Biochemist: The target is bacterial ClpS, the ATP-dependent Clp protease adapter protein: MAQKHEHDTSVITESAPKQKLKKPPLYKVLLHNDNYTTREFVVAVLKEVFHKSETDAVQIMLHVHYNGVGVAGVYTYDVAETKIQTVEAAAQENDMPLRLSMEPEEG

The starting design is a 68-residue minibinder: ERERRRALRKARRKYRAALRRLRRFRRTAGDLGPTAATTIRDSIRIQLFMYRSIIEALLNGEPPGPKF

Computed backbone of the complex, before any changes:
């Protein structure tokens, strides 16, 4: 079943549509609720790493509390990955089990 | 009561340690790449905010660190 899909017997004209426009994909960074991380730590993370105002940080923290998951911000892949690594390292330093993940925004 | 006062002293020590870490970081940050500098600065500022909040809770007679 390892067949090639292309044959050189066709007319030279390339009529296939162009591939989708490639823009850098953006990723949601997600916070996940747990029963051990403190509210002060979550708010601090949202303010300092994700640059939320204190009011917005508290609202996001409460959203995560009630819904199990919430969006901390939307970034390019490398920025999202770096922010997750920063937060998880800070969580380990402070004995917090806080977990983050990332998923494409176009979901 | 004694545990609350002990916790307050500890939180104040941690806050001051984070301030010293920030001052030291500002002197040496020019030698770091921008990603590394941002990561370290964010870590320090998280601790500053967290311990300030813990101190305020303890001073108000509130339990610090409610779980989220």
């Amino acid at each position: 079943m390892a067949q090639k899909h292309e044959h050189d017997t066709s007319v030279i004209t390339e009529s296939a549509p162009k591939q989708k426009l490639k823009k850098p994909p953006l990723y949601k960074v997600l916070l996940h609720n747990d029963n051990y991380t403190t509210r002060e730590f979550v708010v601090a993370v949202l303010k300092e790493v994700f640059h939320k105002s204190e009011t917005d940080a508290v609202q996001i923290m409460l959203h995560v509390h009630y819904n199990g998951v919430g969006v901390a911000g939307v970034y390019t892949y490398d920025v999202a990955e770096t922010k997750i690594q920063t937060v998880e390292a800070a969580a380990q330093e402070n004995d917090m089990p806080l977990r983050l993940s990332m998923e494409p925004e176009e979901g | 009561e004694r545990e609350r006062r002990r916790a307050l002293r500890k939180a104040r020590r941690k806050y001051r340690a984070a301030l010293r870490r920030l001052r030291r970081f500002r002197r040496t940050a020019g030698d770091l790449g921008p990603t590394a500098a941002t990561t370290i600065r964010d870590s320090i500022r998280i601790q500053l905010f967290m311990y300030r909040s813990i101190i305020e809770a303890l001073l108000n007679g509130e339990p610090p660190g409610p779980k989220f």

Where do they meet?

Structural biologist: The binder's second helix lies against the target's helical residues E40 to V49 and T86 to N94. Its tail ends among target N33, T37, V42, M61, V64, H65 and L98. Every structure here is computed, and each edit's effect is inferred from those models rather than measured. We compare each design with the template, the best one so far.

Biochemist: Binder D42, in the second helix, rests against target V49. Would D42E hurt the predicted grip?

Structural biologist: No, it should improve it, and this becomes the template. Glutamate keeps the same contact. Its extra methylene may fit the valine better, and it generally suits helices better than aspartate.

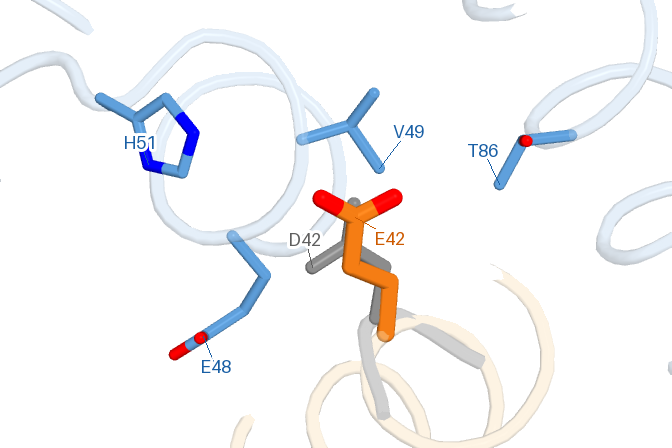
D42E near target E48, V49, H51 and T86, with the old side chain gray, the new one orange and target residues blue. The close-ups each come from a single predicted structure, whose polar contacts are dashed; the text follows the consensus of the predictions, so the two can differ.

Biochemist: On that helix, I46 nestles among target F41, A44, V45 and E48. Is I46K predicted to be better, worse or a tie?

Structural biologist: Far worse. No reliable bound arrangement emerges, probably because lysine brings charge into a largely nonpolar patch.

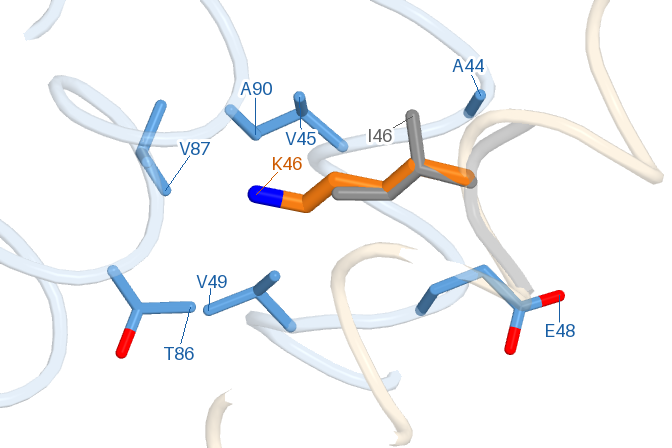
I46K overlaid on the template's pose, near target A44, V45, E48 and V49.

Biochemist: Binder F49 touches target V43, A44, K47 and E54, while M50 touches target F41. What does F49M+M50F do to modelled binding?

Structural biologist: It impairs it severely. The new methionine meets target A44, K47 and E48, and the phenylalanine meets E40, F41 and M96. The hydrogen bond to target N94 passes from binder Q47 to Y51. The ring at 50 may crowd the helix, but either edit could be responsible.

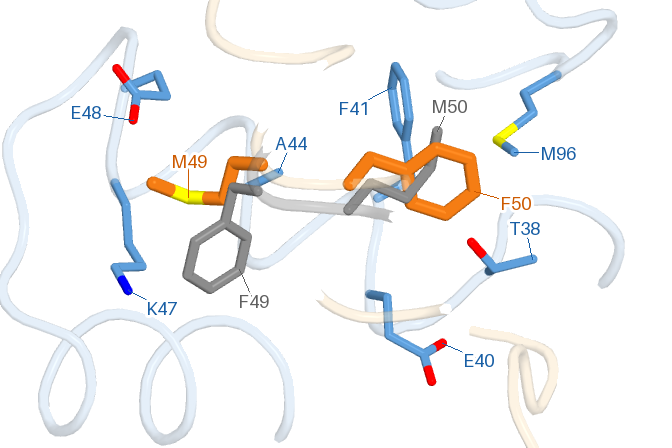
F49M+M50F beside target E40, F41, A44, K47, E48 and M96.

Biochemist: Binder Q47 hydrogen-bonds to target N94, and M50 leans on target F41. True or false: Q47E+M50L would boost affinity.

Structural biologist: False; predicted affinity falls. Leucine touches target F41 and N94, but the glutamate sits near target E93, which loses its bonds to binder R21 and S43. A new salt bridge from binder E42 to target K83 doesn't compensate. Repulsion is plausible, though the leucine may contribute.

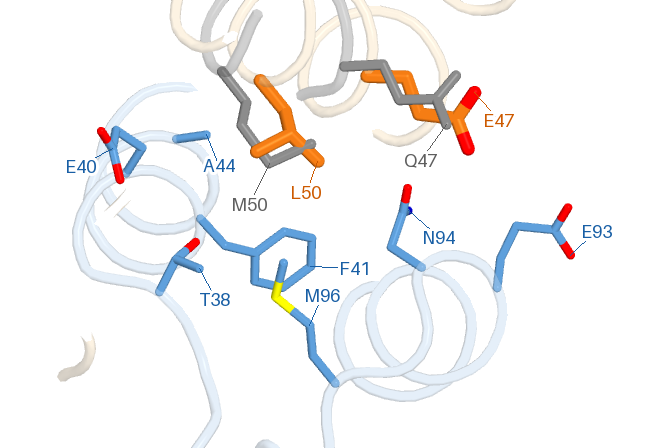
Q47E+M50L near target F41, E93, N94 and M96.

Biochemist: Is I46Y harmful or helpful, given the isoleucine's seat against target F41, A44, V45 and E48?

Structural biologist: Very harmful in the prediction, which finds no convincing way to dock it. Tyrosine is probably too bulky there, and its hydroxyl would need a partner.

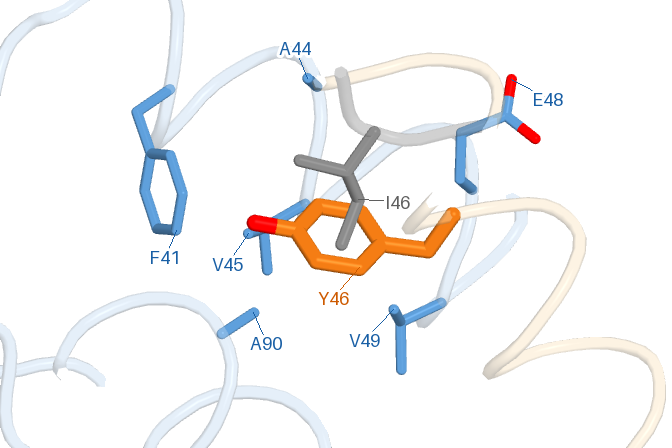
I46Y among target F41, A44, V45, E48 and A90.

Biochemist: Binder R45 forms a salt bridge with target E48, and F49 spans target V43, A44, K47 and E54. Would R45L+F49T weaken the hold?

Structural biologist: No, it is expected to strengthen it, so both edits enter the template. Leucine still touches target E48. Threonine hydrogen-bonds to that glutamate and touches target A44 and K47, while binder I46 gains contact with target V49. Smaller side chains may let the helix settle, though neither edit earns the credit alone.

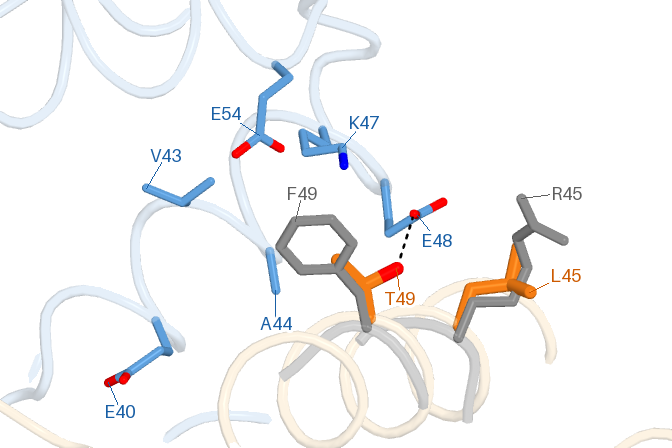
R45L+F49T near target A44, K47, E48 and E54.

Biochemist: Q47K replaces the binder glutamine that bonds to target N94. Better, worse or tie?

Structural biologist: A predicted tie, so the template stands. Lysine keeps that bond and touches target E93, but binder S43 loses its hydrogen bond to E93. The changes may cancel.

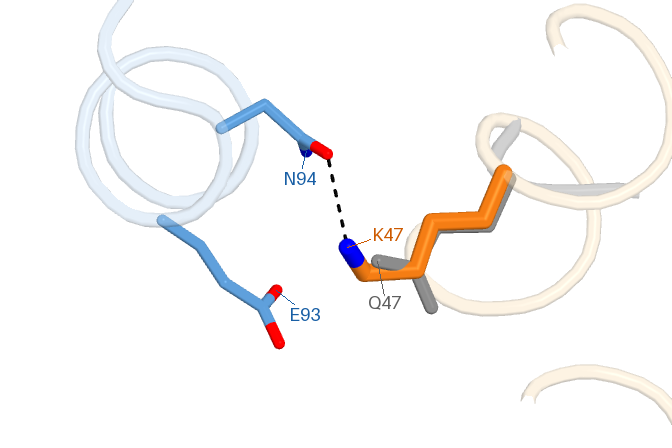
Q47K beside target E93 and N94.

Biochemist: Further along the binder helix, I54 touches target E40. What does I54M do?

Structural biologist: It leaves computed binding about unchanged and isn't kept. Methionine makes the same contact, so either nonpolar shape seems adequate.

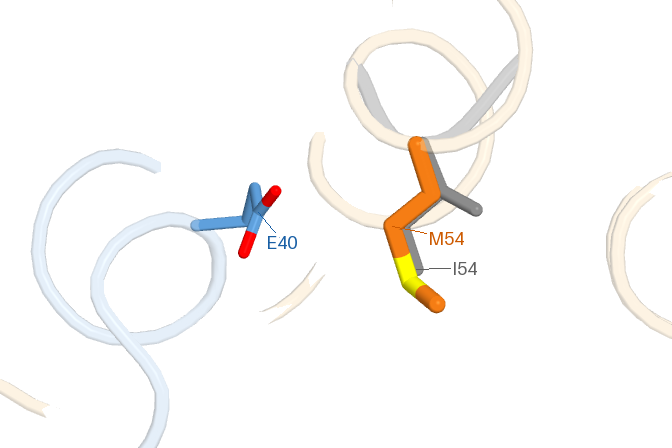
I54M beside target E40.

Biochemist: Binder T49 touches target A44 and K47 and hydrogen-bonds to E48. True or false: T49W would raise affinity.

Structural biologist: False; modelled affinity goes down. Tryptophan spreads across target E40, V43, A44, K47 and E54 but gives up the bond to E48. The broader coverage apparently doesn't repay that loss.

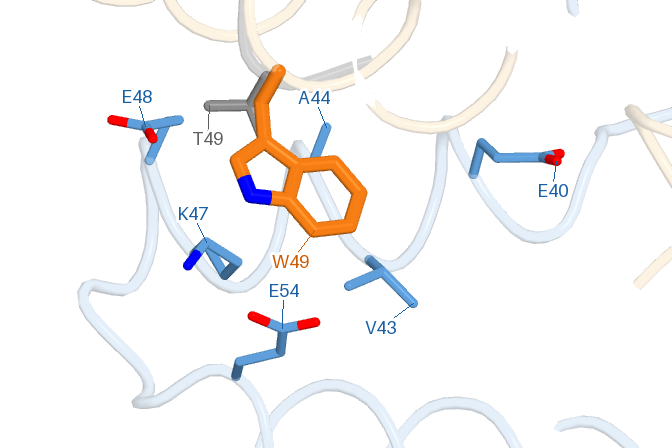
T49W against target E40, V43, A44, K47, E48 and E54.

Biochemist: R21, in the binder's first helix, pairs with target E93. Its terminal F68 fills the pocket of target N33, T37, V42, M61, V64 and L98, with backbone bonds to T37 and H65. Is R21K+F68L harmful or helpful?

Structural biologist: Neither; it is predicted to be roughly neutral and isn't adopted. Lysine preserves the salt bridge. Leucine no longer reaches target L98 but retains the other pocket contacts and backbone bonds, which seems sufficient.

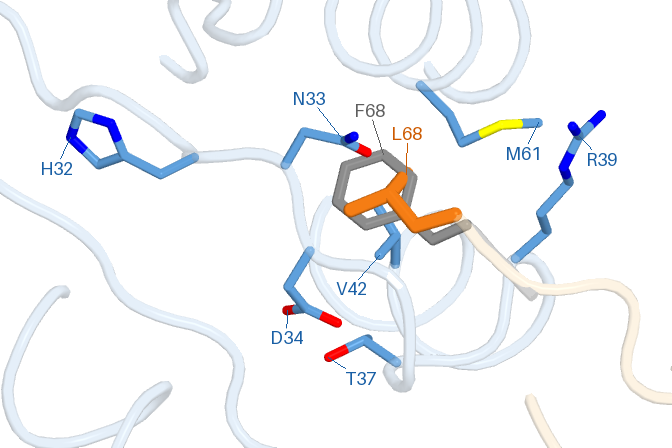
F68L among target N33, T37, V42 and M61.

Biochemist: Binder L45 lies against target E48. Would L45F hurt the grip?

Structural biologist: No, predicted binding holds steady, and the template keeps leucine. The ring also touches just that glutamate, so its added bulk appears to buy nothing.

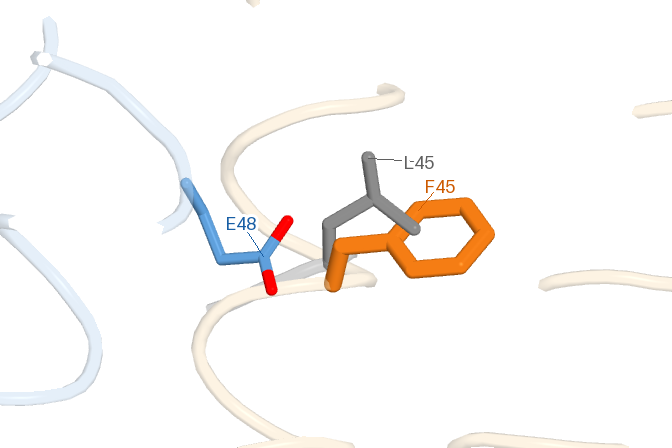
L45F beside target E48.

Biochemist: Binder E42 touches target V49, and F68 occupies the pocket. How would you tag E42H+F68M?

Structural biologist: Worse, by prediction. Histidine touches target V49 and T86, while binder T39 loses T86 and binder I46 loses V49. Methionine keeps the backbone bonds but no longer packs against target T37, M61 or L98. A disturbed helix or a looser pocket fit could explain it.

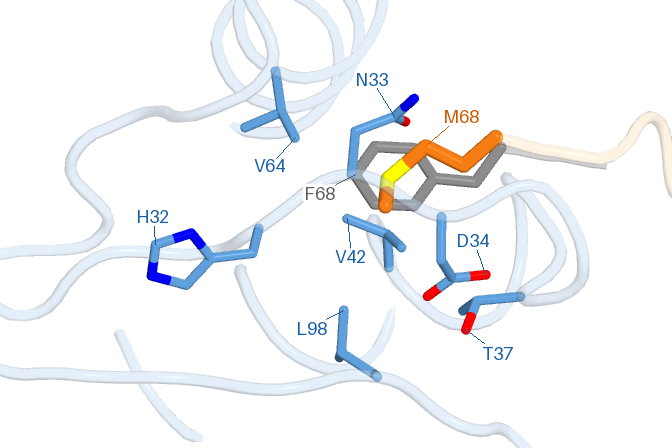
F68M among target N33, T37, V42, V64 and L98.

Biochemist: Binder T39, early in the second helix, touches and hydrogen-bonds to target T86. In the tail, P66 rests on target R39, and their backbones bond. What does T39S+P66I do?

Structural biologist: It enhances predicted binding and becomes the template. Both new residues keep the old contacts. Binder F68 now touches target R39, while binder S43 loses its bond to target E93. Those shifts also accompany Q47K, a tie, so the contacts don't explain the gain.

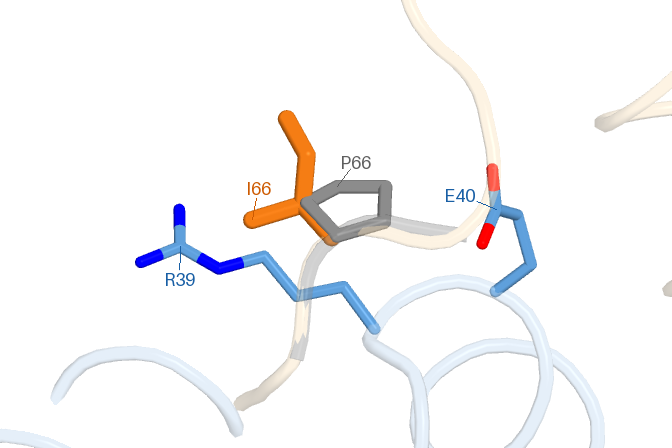
P66I beside target R39 and E40.

Biochemist: Binder T35, in the second helix, only grazes target T82, while F68 sits in the pocket. True or false: T35D+F68L would boost affinity.

Structural biologist: False; expected affinity stays about level, and neither edit is kept. Aspartate finds no lasting partner. Leucine loses target R39 and L98 but keeps the rest, again suggesting the pocket accepts it.

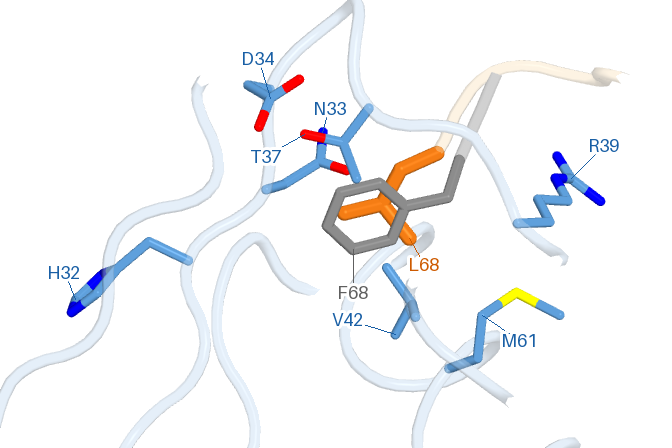
F68L near target N33, T37, R39, V42 and M61.

Biochemist: Is T49Y+F68R harmful or helpful? It replaces the binder threonine bonded to target E48 and the phenylalanine in the pocket.

Structural biologist: Very harmful, as modelled. Tyrosine bonds to target E54 instead of E48. Arginine only brushes target N33, D34, R39 and H65, the terminal backbone bonds vanish, and binder K67 loses target Y36 and R39. The nonpolar pocket probably rejects the charge, though tyrosine may also cost something, as tryptophan does.

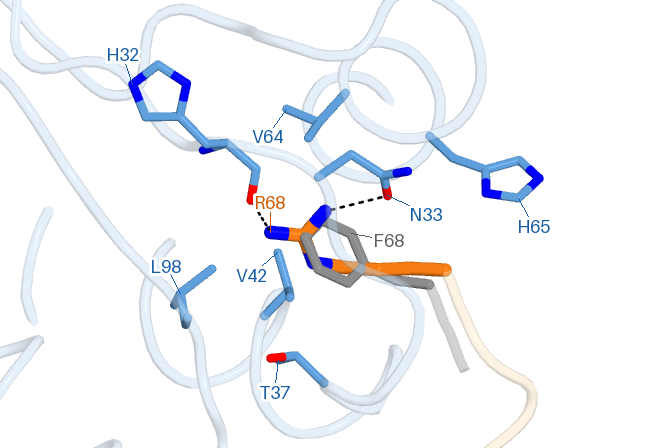
F68R near target N33, T37, V42, V64, H65 and L98.

Biochemist: Binder R21 pairs with target E93, and S39 hydrogen-bonds to target T86. Would R21Y+S39H hurt the grip?

Structural biologist: Yes, it should weaken binding. Histidine keeps the bond to T86, but tyrosine makes no steady contact. The lost salt bridge is a likely cause, even though binder S43 regains target E93. Histidine's bulk could matter too.

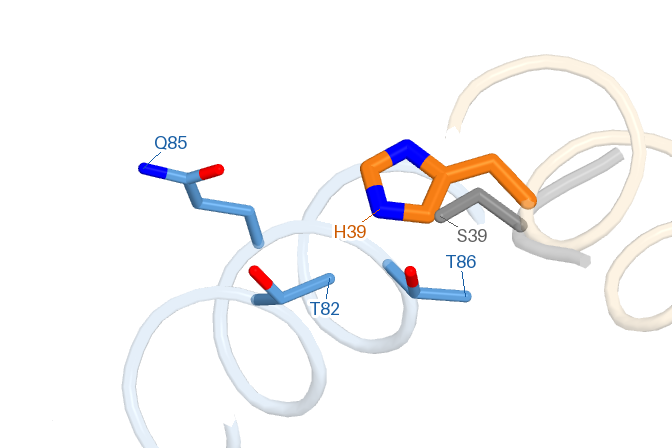
S39H near target T82, Q85 and T86.

Biochemist: Binder I46 contacts target F41, A44, V45, E48 and V49, and F68 fills the pocket. Is I46Y+F68D better, worse or a tie?

Structural biologist: Far worse in the prediction, with no trustworthy complex. I46Y alone does the same on an earlier template, so we can't judge the aspartate separately, although burying its charge should be costly.

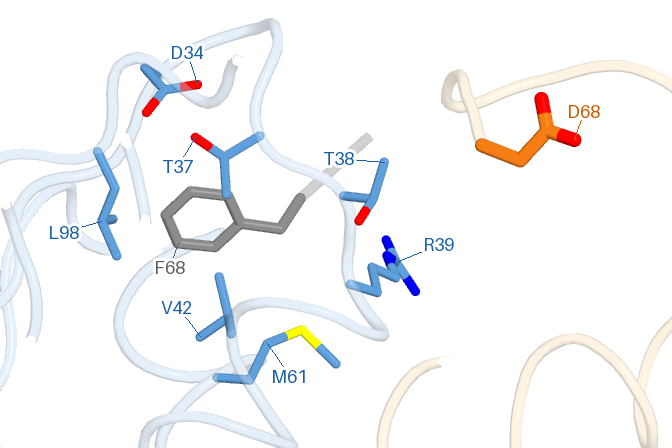
F68D overlaid on the template's pose, near target T37, V42, M61 and L98.

Biochemist: What does I46R do, at that same binder position facing target F41, A44, V45, E48 and V49?

Structural biologist: It sharply impairs predicted binding, leaving the binder without a well-defined placement. Target E48 is nearby, but a long, charged side chain apparently cannot replace compact nonpolar packing.

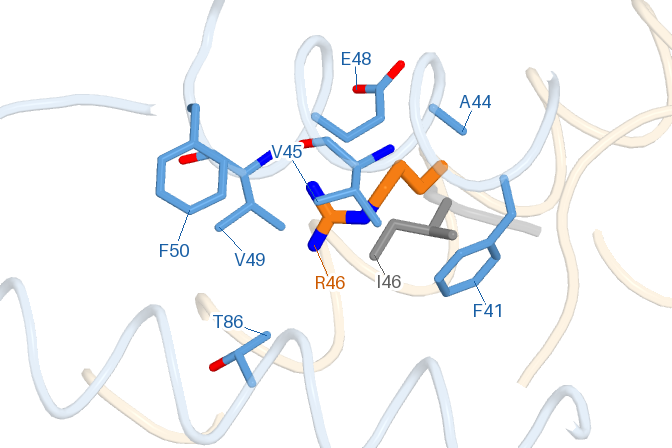
I46R overlaid on the template's pose, near target F41, A44, V45, E48 and V49.

Biochemist: Which design comes out best overall?

Structural biologist: The one carrying T39S+D42E+R45L+F49T+P66I, predicted to bind far better than the start, with a confidently modelled interface: ERERRRALRKARRKYRAALRRLRRFRRTAGDLGPTAATSIRESILIQLTMYRSIIEALLNGEPPGIKF

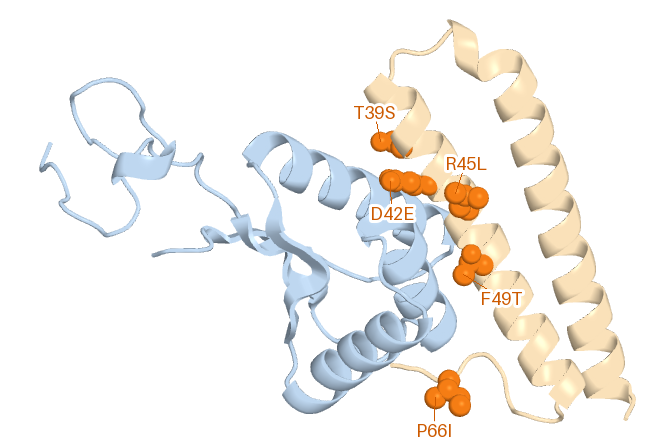
The whole final complex, with the target pale blue, the binder pale orange and the side chains that differ from the start as orange spheres.

Biochemist: What does this target want from a binder?

Structural biologist: The predictions favor nonpolar anchors at binder positions 46 and 68. At 46, keep isoleucine against target F41, A44 and V45, and avoid lysine, arginine and tyrosine. At 68, phenylalanine or leucine suits the pocket and keeps the backbone bonds to target T37 and H65. Designs with methionine or charge there fare worse, although all carry another edit.

Around these anchors, the models prefer glutamate to aspartate at binder 42, and threonine to tryptophan at 49, where it bonds to target E48. Leucine and phenylalanine serve equally at 45. Near target E93 and N94, they favor a positive residue at binder 21 and glutamine or lysine at 47, with an acid there suspect. Methionine at 50 is the safest choice seen, and serine at 39 with isoleucine at 66 is favored as a pair.